Target, human nucleoredoxin-like protein 2 (NXNL2): MVDILGERHLVTCKGATVEAEAALQNKVVALYFAAARCAPSRDFTPLLCDFYTALVAEARRPAPFEVVFVSADGSSQEMLDFMRELHGAWLALPFHDPYRHELRKRYNVTAIPKLVIVKQNGEVITNKGRKQIRERGLACFQDWVEAADIFQNFSV

Starting antibody Fv: VH: QVQLVQSGAEVKKPGSSVKVSCKASGGTFSAYAIHWVRQAPGQGLEWMGEIIPIFDTADYNQRFKGRVTITADESTSTAYMELSSLRSEDTAVYYCARDSEYYDYAFDIWGQGTLVTVSS VL: DIVMTQTPLSLSVTPGQPASISCRSSQSLLYSDGETYLHWYLQKPGQSPQLLIYEVSNRFSGVPDRFSGSGSGTDFTLKISRVEAEDVGVYYCMQSTEWPYTFGQGTKLEIK

Modelled complex:
């Protein structure tokens, strides 16, 4: 993740700060662009939460998968309320980090919710993560991990 | 069902400005980009720029830079395109169009078009 | 800017016969995510454009299966297997791989 997040800090849904490189190293990363006031974001977030929980929390060997929420909310309070209400135990860019806007531009995000699956170097595996989760469920992760440039011994 | 409804036709003098509105109904406004495309009489289509209302950011075709301003108002679900320093070559039908999540960067819904005539 | 070139610019077809429209881009439309953002629109007389084909070959909702798209890199084709009267209008290809988005000149399809 050095190429796209560098030495930035991320936040957990409970407010703890973690270093992006340590948290994301050797994982398939999903960049999640969403906002609380967007009804389609609110409809999709629980589905993503179920997907993440099955891969990470309930698996005998947790999958090398992480979600980074990139908020398009209008205030820190809206972002926090959204995370507490619907999100899984993944990470987010801090609301005040202007890099949220740079990531939107880099991945040419023109509509939300958007789930972009990226390699460690920031190359796109797929920009259709939301559609793939809806249509294929957990099976889509196998394709993502096979395309990723990570040290492996994983399977779902 | 989602619709984009544009303001009515306008006749303008050279050197003036025009502001065309595009109101979304029947769906979510803020989550999608609104694009502006124009078509001069008997001519093809030309992309002018976009706005993503939830990000409150606009990006423009460089050939219109300095003359076009694209804005959005989430509270009224309306996008606007303002073109200044009008010339006779700006006579065209102006369309707004929506970018869809499932059709990334394709325009799945178009407004009915607004004829802007620039003449002395 | 990516220049999009359509051929032919005009096409006159007997009902029931096939039609084929070519679109060529000045550079590859393959984006870094492995997708190719080439789309086709139809503008029927007096109407706004409407989406026919997105991302090279995918038919938009409600578009009849007589329409098909193909191609890669810089060369793309829209085919109509059996032209019907309702297919008259101007067909445009558009690339959205990079800004500014650009359209082909259009291909006017008429019925003989």
């Amino acid at each position: 993740m050095v190429d796209i997040l560098g030495e930035r800090h991320l936040v957990t849904c409970k407010g703890a700060t973690v270093e992006a490189e340590a948290a994301l190293q050797n994982k398939v990363v999903a960049l999640y662009f969403a906002a609380a006031r967007c009804a389609p974001s609110r409809d999709f977030t629980p589905l993503l939460c179920d997907f993440y929980t099955a891969l990470v929390a309930e698996a005998r060997r947790p999958a090398p998968f992480e979600v980074v929420f990139v908020s398009a909310d209008g205030s820190s309070q809206e972002m926090l309320d959204f995370m507490r209400e619907l999100h899984g135990a993944w990470l987010a860019l801090p609301f005040h980090d202007p890099y949220r806007h740079e990531l939107r531009k880099r991945y040419n995000v023109t509509a939300i919710p958007k789930l972009v699956i990226v390699k460690q170097n920031g190359e796109v595996i797929t920009n259709k993560g939301r559609k793939q989760i809806r249509e294929r469920g957990l099976a889509c992760f196998q394709d993502w991990v096979e395309a990723a440039d990570i040290f492996q011994n994983f399977s779902v | 069902q989602v619709q984009l409804v544009q303001s009515g036709a306008e006749v303008k003098k050279p050197g003036s400005s025009v502001k065309v509105s595009c109101k979304a109904s029947g769906g979510t406004f803020s989550a999608y980009a609104i694009h502006w495309v124009r078509q001069a009489p008997g001519q093809g289509l030309e992309w002018m720029g976009e706005i993503i209302p939830i990000f409150d950011t606009a990006d423009y075709n460089q050939r219109f830079k300095g003359r076009v301003t694209i804005t959005a108002d989430e509270s009224t679900s309306t996008a606007y395109m303002e073109l200044s320093s009008l010339r006779s070559e700006d006579t065209a039908v102006y369309y707004c169009a929506r970018d869809s999540e499932y059709y990334d960067y394709a325009f799945d819904i178009w407004g009915q078009g607004t004829l802007v005539t620039v003449s002395s | 800017d990516i220049v999009m070139t359509q051929t032919p610019l005009s096409l006159s077809v007997t009902p029931g016969q096939p039609a084929s429209i070519s679109c060529r881009s000045s550079q590859s439309l393959l984006y870094s995510d492995g997708e190719t953002y080439l789309h086709w629109y139809l503008q029927k007389p007096g109407q706004s454009p409407q989406l026919l084909i997105y991302e090279v070959s995918n038919r938009f909702s409600g578009v009849p299966d007589r329409f098909s798209g193909s191609g890669s890199g810089t060369d793309f084709t829209l085919k109509i297997s059996r032209v019907e009267a309702e297919d008259v209008g101007v067909y445009y290809c558009m690339q959205s791989t990079e800004w500014p988005y650009t359209f082909g000149q259009g291909t006017k399809l008429e019925i003989k």

The site centres on the target's Asn108–Ile112 loop, flanked by Arg37, Arg104 and Lys128. Binder residues are marked VH or VL and numbered sequentially along each chain; unmarked residues are the target's. All structures and binding outcomes here are computed, not measured.

## Mutant 1

Does VH Ala31Ser/Asp56Gly help or harm binding?

Result: It harms predicted binding and is dropped. VH Ala31 rests against Cys38 and Ile112, sharing a backbone hydrogen bond with the latter, while VH Asp56 has no stable contact. The mutant cannot be placed reliably, so contacts cannot explain the loss.

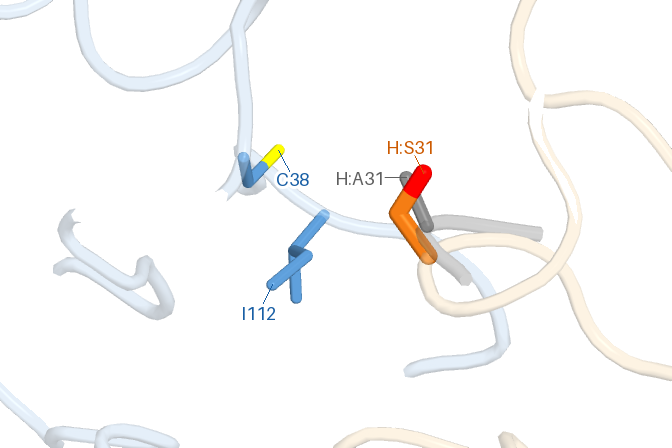
VH Ala31Ser beside Cys38 and Ile112, with the old side chain gray, the new orange and target residues blue. Each close-up shows one of several predicted models, with close polar atoms joined by dashes; the text goes by what most predictions agree on, which may be fewer bonds.

## Mutant 2

How does VH Ala31Ser/Tyr32Phe/Asp56Gly/Tyr102Asp change affinity?

Result: Predicted affinity rises, and all four changes stay. VH Asp102 trades packing against Lys131 for a salt bridge to Arg130. VH Ser31 keeps the backbone bond, and VH Phe32 only grazes Thr110 and Ala111. Comparison with mutant 1 points to the two added changes, perhaps through charge pairing.

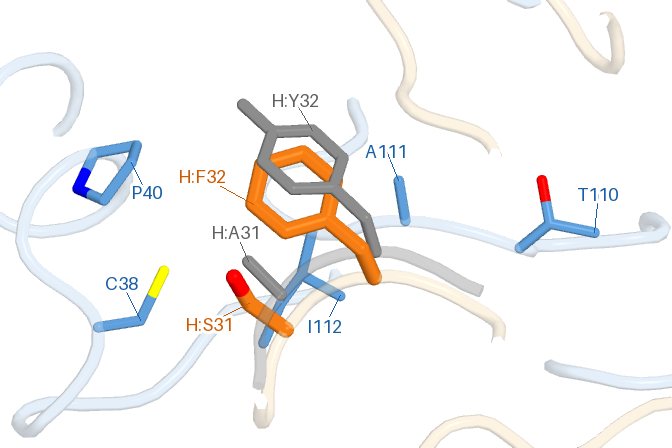
VH Ala31Ser/Tyr32Phe near Cys38, Ala111 and Ile112.

## Mutant 3

Could VH Phe32Trp/Ser100Gly/Asp102Tyr boost binding?

Result: No, modelled binding falls sharply, and the mutant is discarded. It removes the carboxylate paired with Arg130 and alters light contacts with Ala111. No dependable pose emerges to show which change matters.

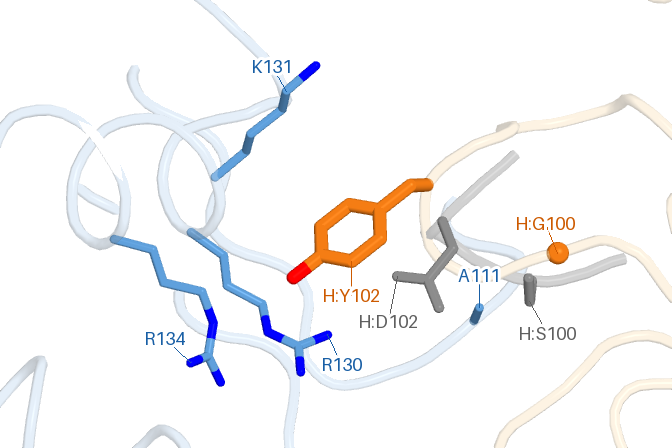
VH Ser100Gly/Asp102Tyr with Ala111, Arg130, Lys131 and Arg134.

## Mutant 4

Is VH Phe32Tyr/Glu50Val/Asp102Tyr/Tyr105Trp stronger or weaker than the best design so far?

Result: Much stronger, as predicted, and it is kept. VH Trp105 retains the hydrogen bond to Asn108's backbone and the packing against Asn108 and Thr110, but loses a bond to Lys114. VH Tyr102 lies against Arg130 without a salt bridge, VH Val50 loses a faint contact, and VH Tyr32 remains peripheral. The larger indole may cover the loop better, but these contacts do not clearly explain the gain.

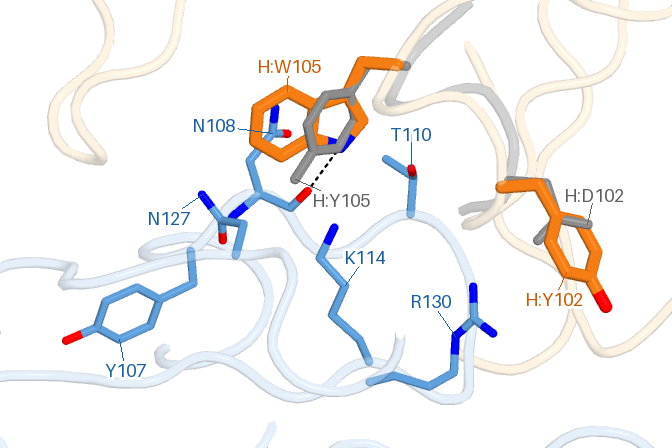
VH Asp102Tyr/Tyr105Trp with Asn108, Thr110, Lys114 and Arg130.

## Mutant 5

Does VH Val50Glu with VL Trp99Tyr/Tyr101Trp help or harm?

Result: It slightly harms predicted binding and is set aside. VL Tyr99 gains packing and a hydrogen bond at Asn108, VL Trp101 loses touch with that residue, and VH Glu50 brushes Thr110. A new hydrogen bond need not bring a net gain.

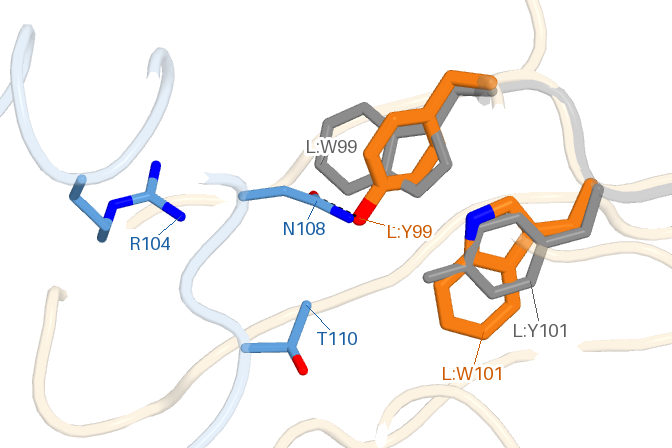
VL Trp99Tyr/Tyr101Trp with Arg104, Asn108 and Thr110.

## Mutant 6

What does VH Thr28Phe/Ala33Leu do to affinity?

Result: Computed affinity drops steeply, and neither change stays. VH Thr28 meets Pro40, while VH Ala33 sits against Thr110, bonded backbone to backbone. Larger side chains may obstruct this close approach, though the mutant's placement is too uncertain to tell.

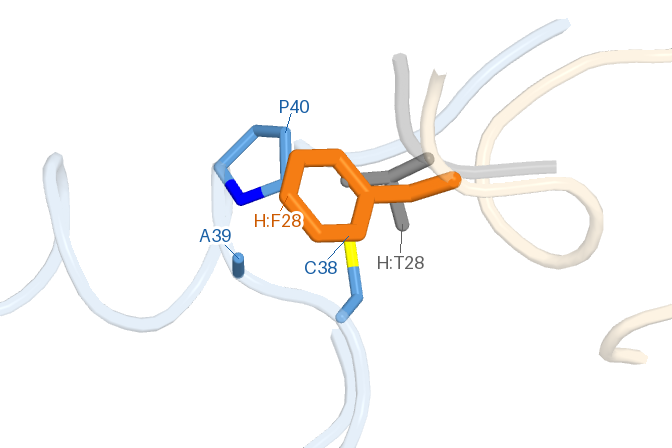
VH Thr28Phe with Cys38, Ala39 and Pro40.

## Mutant 7

Could VH Tyr102Glu strengthen binding?

Result: Yes, predicted binding improves, and the change is kept. Where tyrosine simply leans on Arg130, glutamate forms salt bridges with Arg130 and Arg134, plus a backbone hydrogen bond to Lys131. This isolated change suggests that an acid suits the basic patch.

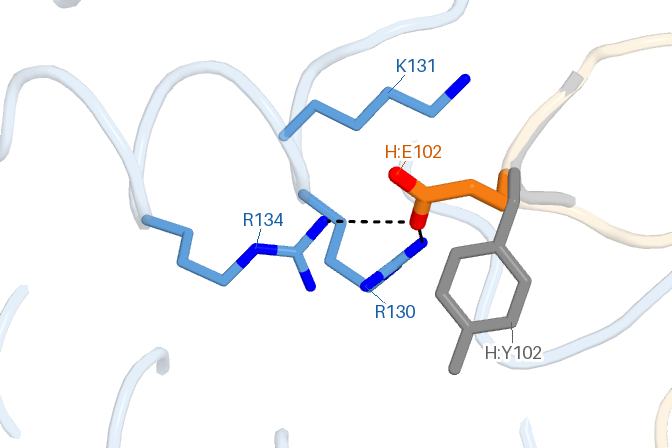
VH Tyr102Glu with Arg130, Lys131 and Arg134.

## Mutant 8

Does VH Val50Glu/Tyr103Ser with VL Trp99Tyr make a stronger binder or a weaker one?

Result: Neither; predicted binding is about equal, so nothing is adopted. VL Tyr99 exchanges a hydrogen bond to Asn108 for packing, VH Glu50 skims Thr110, and VH Ser103 loses a faint Lys131 contact. New packing elsewhere, against Ala111 and Cys38, may offset lost salt bridges to Arg130.

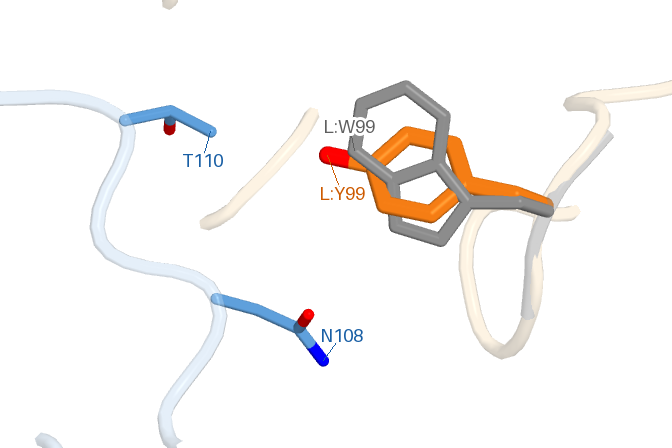
VL Trp99Tyr with Asn108 and Thr110.

## Mutant 9

Does VL Ser32Leu help or harm?

Result: Neither, really, in the prediction, so serine stays. Both side chains only graze Val124, suggesting that leucine finds little surface to bury itself against.

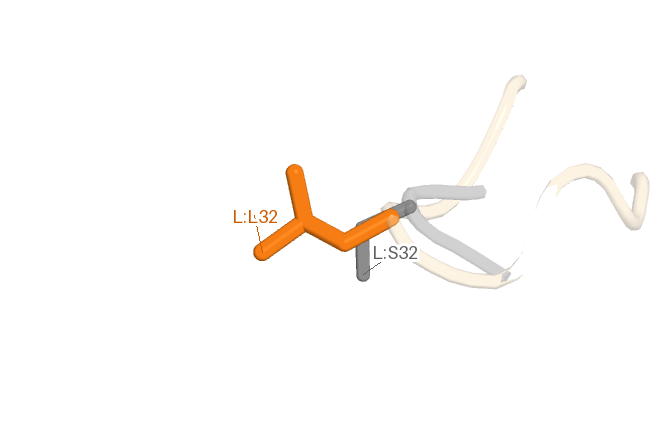
VL Ser32Leu, with no target residue close enough to draw.

## Mutant 10

How does VH Val50Glu/Tyr103Gly change affinity?

Result: Expected affinity rises, and both changes carry forward. Unlike valine, VH Glu50 lightly touches Arg104, Asn108 and Thr110, while VH Gly103 gives up a marginal Lys131 contact. Elsewhere, VL Trp99 gains packing against Lys105. Mutants 5 and 8 contain VH Glu50 without benefit, so glycine may help by letting its loop settle, although no mutant isolates it.

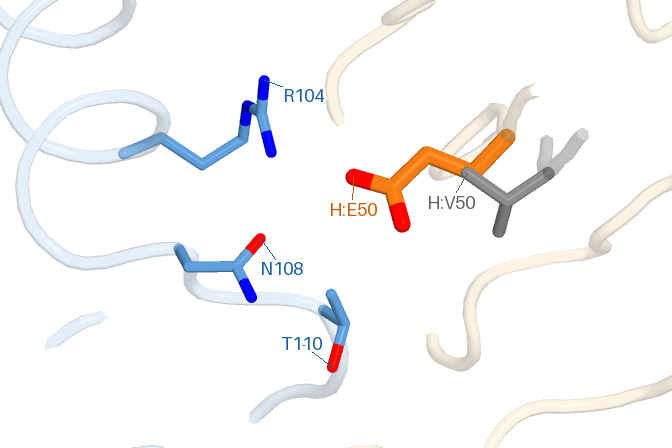
VH Val50Glu with Arg104, Asn108 and Thr110.

## Mutant 11

Could VH Ser31Lys/Phe55Trp boost binding?

Result: No, modelled binding weakens, and the pair is dropped. VH Lys31 keeps the Ile112 backbone bond and reaches Cys38 and Pro40. VH Trp55 adds Val70, Ser71 and Arg100 but leaves Ile112, and VH Thr57 loses its hydrogen bond to Arg104. The extra bulk may displace useful neighbours.

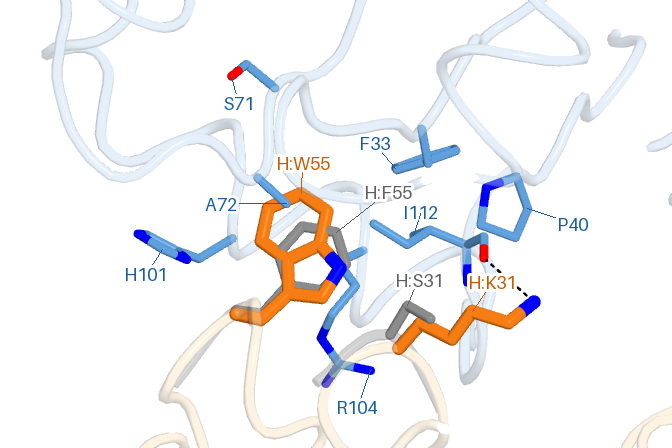
VH Ser31Lys/Phe55Trp with target Phe33, Pro40, Ser71, Arg104 and Ile112.

## Mutant 12

Is VH Ile52Leu/Ile54Val/Thr57Glu stronger or weaker than the best design so far?

Result: It is predicted to be stronger, and is kept. VH Leu52 shifts from Arg104 to Val109 while holding Thr110. VH Val54 trades packing against Ala35 and Arg37 for Cys38 and a backbone hydrogen bond to Arg37. VH Glu57 hydrogen-bonds to His101 instead of Arg104. A closer fit is plausible, but the credit cannot be divided.

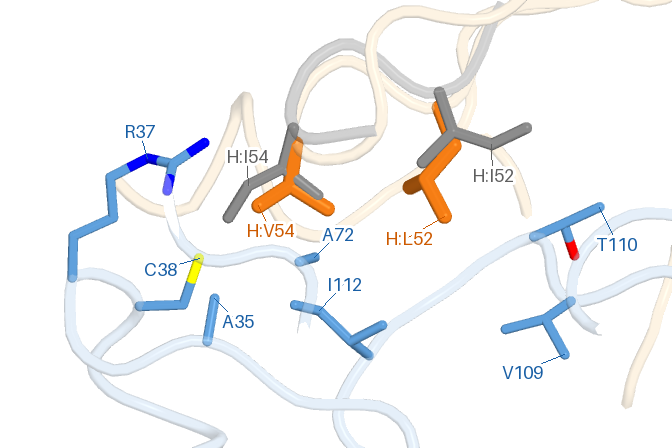
VH Ile52Leu/Ile54Val with Arg37, Cys38, Val109 and Thr110.

## Mutant 13

Does VH Ala33Tyr/Phe55Asn/Trp105Ser help or harm?

Result: It greatly harms predicted binding and is discarded. VH Phe55 nestles against target Phe33, Ala72 and Arg104, and VH Trp105 covers Asn108, Thr110 and Asn127. Small polar replacements probably forfeit that packing, while VH Tyr33 may crowd Thr110. Without a reliable pose, these remain inferences.

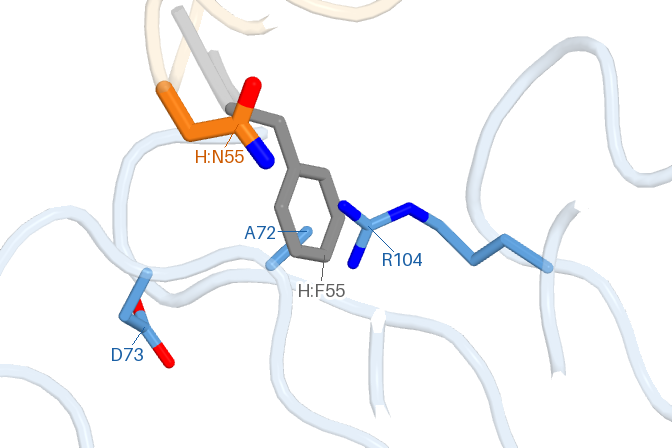
VH Phe55Asn with Ala72, Asp73 and Arg104, the old binder laid onto the new pose.

## Mutant 14

How does VH Ala33Gln with VL Trp99Gln change affinity?

Result: Predicted affinity falls sharply, and neither change stays. VH Gln33 keeps the Thr110 contacts, but the salt bridge from VH Glu50 to Arg104 disappears. VL Gln99 still hydrogen-bonds to Asn108 but loses packing there and at Lys105. Crowding, lost aromatic surface or both could be responsible.

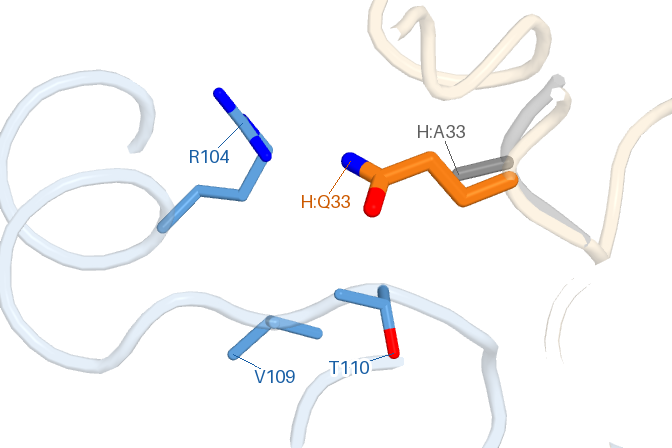
VH Ala33Gln with Arg104, Val109 and Thr110.

## What the target wants

The best design overall is mutant 12: VH: QVQLVQSGAEVKKPGSSVKVSCKASGGTFSSYAIHWVRQAPGQGLEWMGEILPVFGEADYNQRFKGRVTITADESTSTAYMELSSLRSEDTAVYYCARDSEEGDWAFDIWGQGTLVTVSS VL: DIVMTQTPLSLSVTPGQPASISCRSSQSLLYSDGETYLHWYLQKPGQSPQLLIYEVSNRFSGVPDRFSGSGSGTDFTLKISRVEAEDVGVYYCMQSTEWPYTFGQGTKLEIK

It carries VH Ala31Ser/Ile52Leu/Ile54Val/Asp56Gly/Thr57Glu/Tyr102Glu/Tyr103Gly/Tyr105Trp with VL unchanged, and is predicted to bind far better than the start.

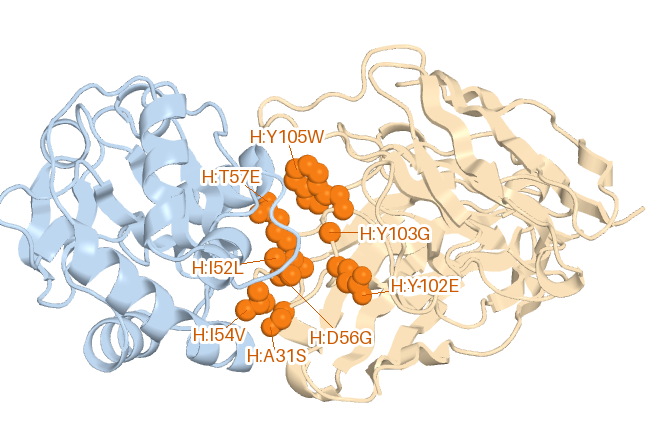
The final complex, target pale blue and binder pale orange, with side chains that differ from the start as orange spheres.

The predictions favor small residues at VH 31 and 33, whose backbones bond to Ile112 and Thr110. Around them, they favor aliphatic side chains at VH 52 and 54, phenylalanine at VH 55, and tryptophans at VH 105 and VL 99 against Asn108.

Acids appear to suit the basic rim: VH Glu50 and VH Asp59 pair with Arg104, VH Glu74 with Arg37, VH Asp104 with Lys114 and Lys128, and VL Glu55 with Lys128. Glutamate is also favored at VH 102, although its salt bridges do not persist in the final model.

The predictions discourage enlarging VH 33, adding bulk at VH 31 and 55 together, and replacing the central aromatics with smaller polar residues, though each warning rests on combined changes.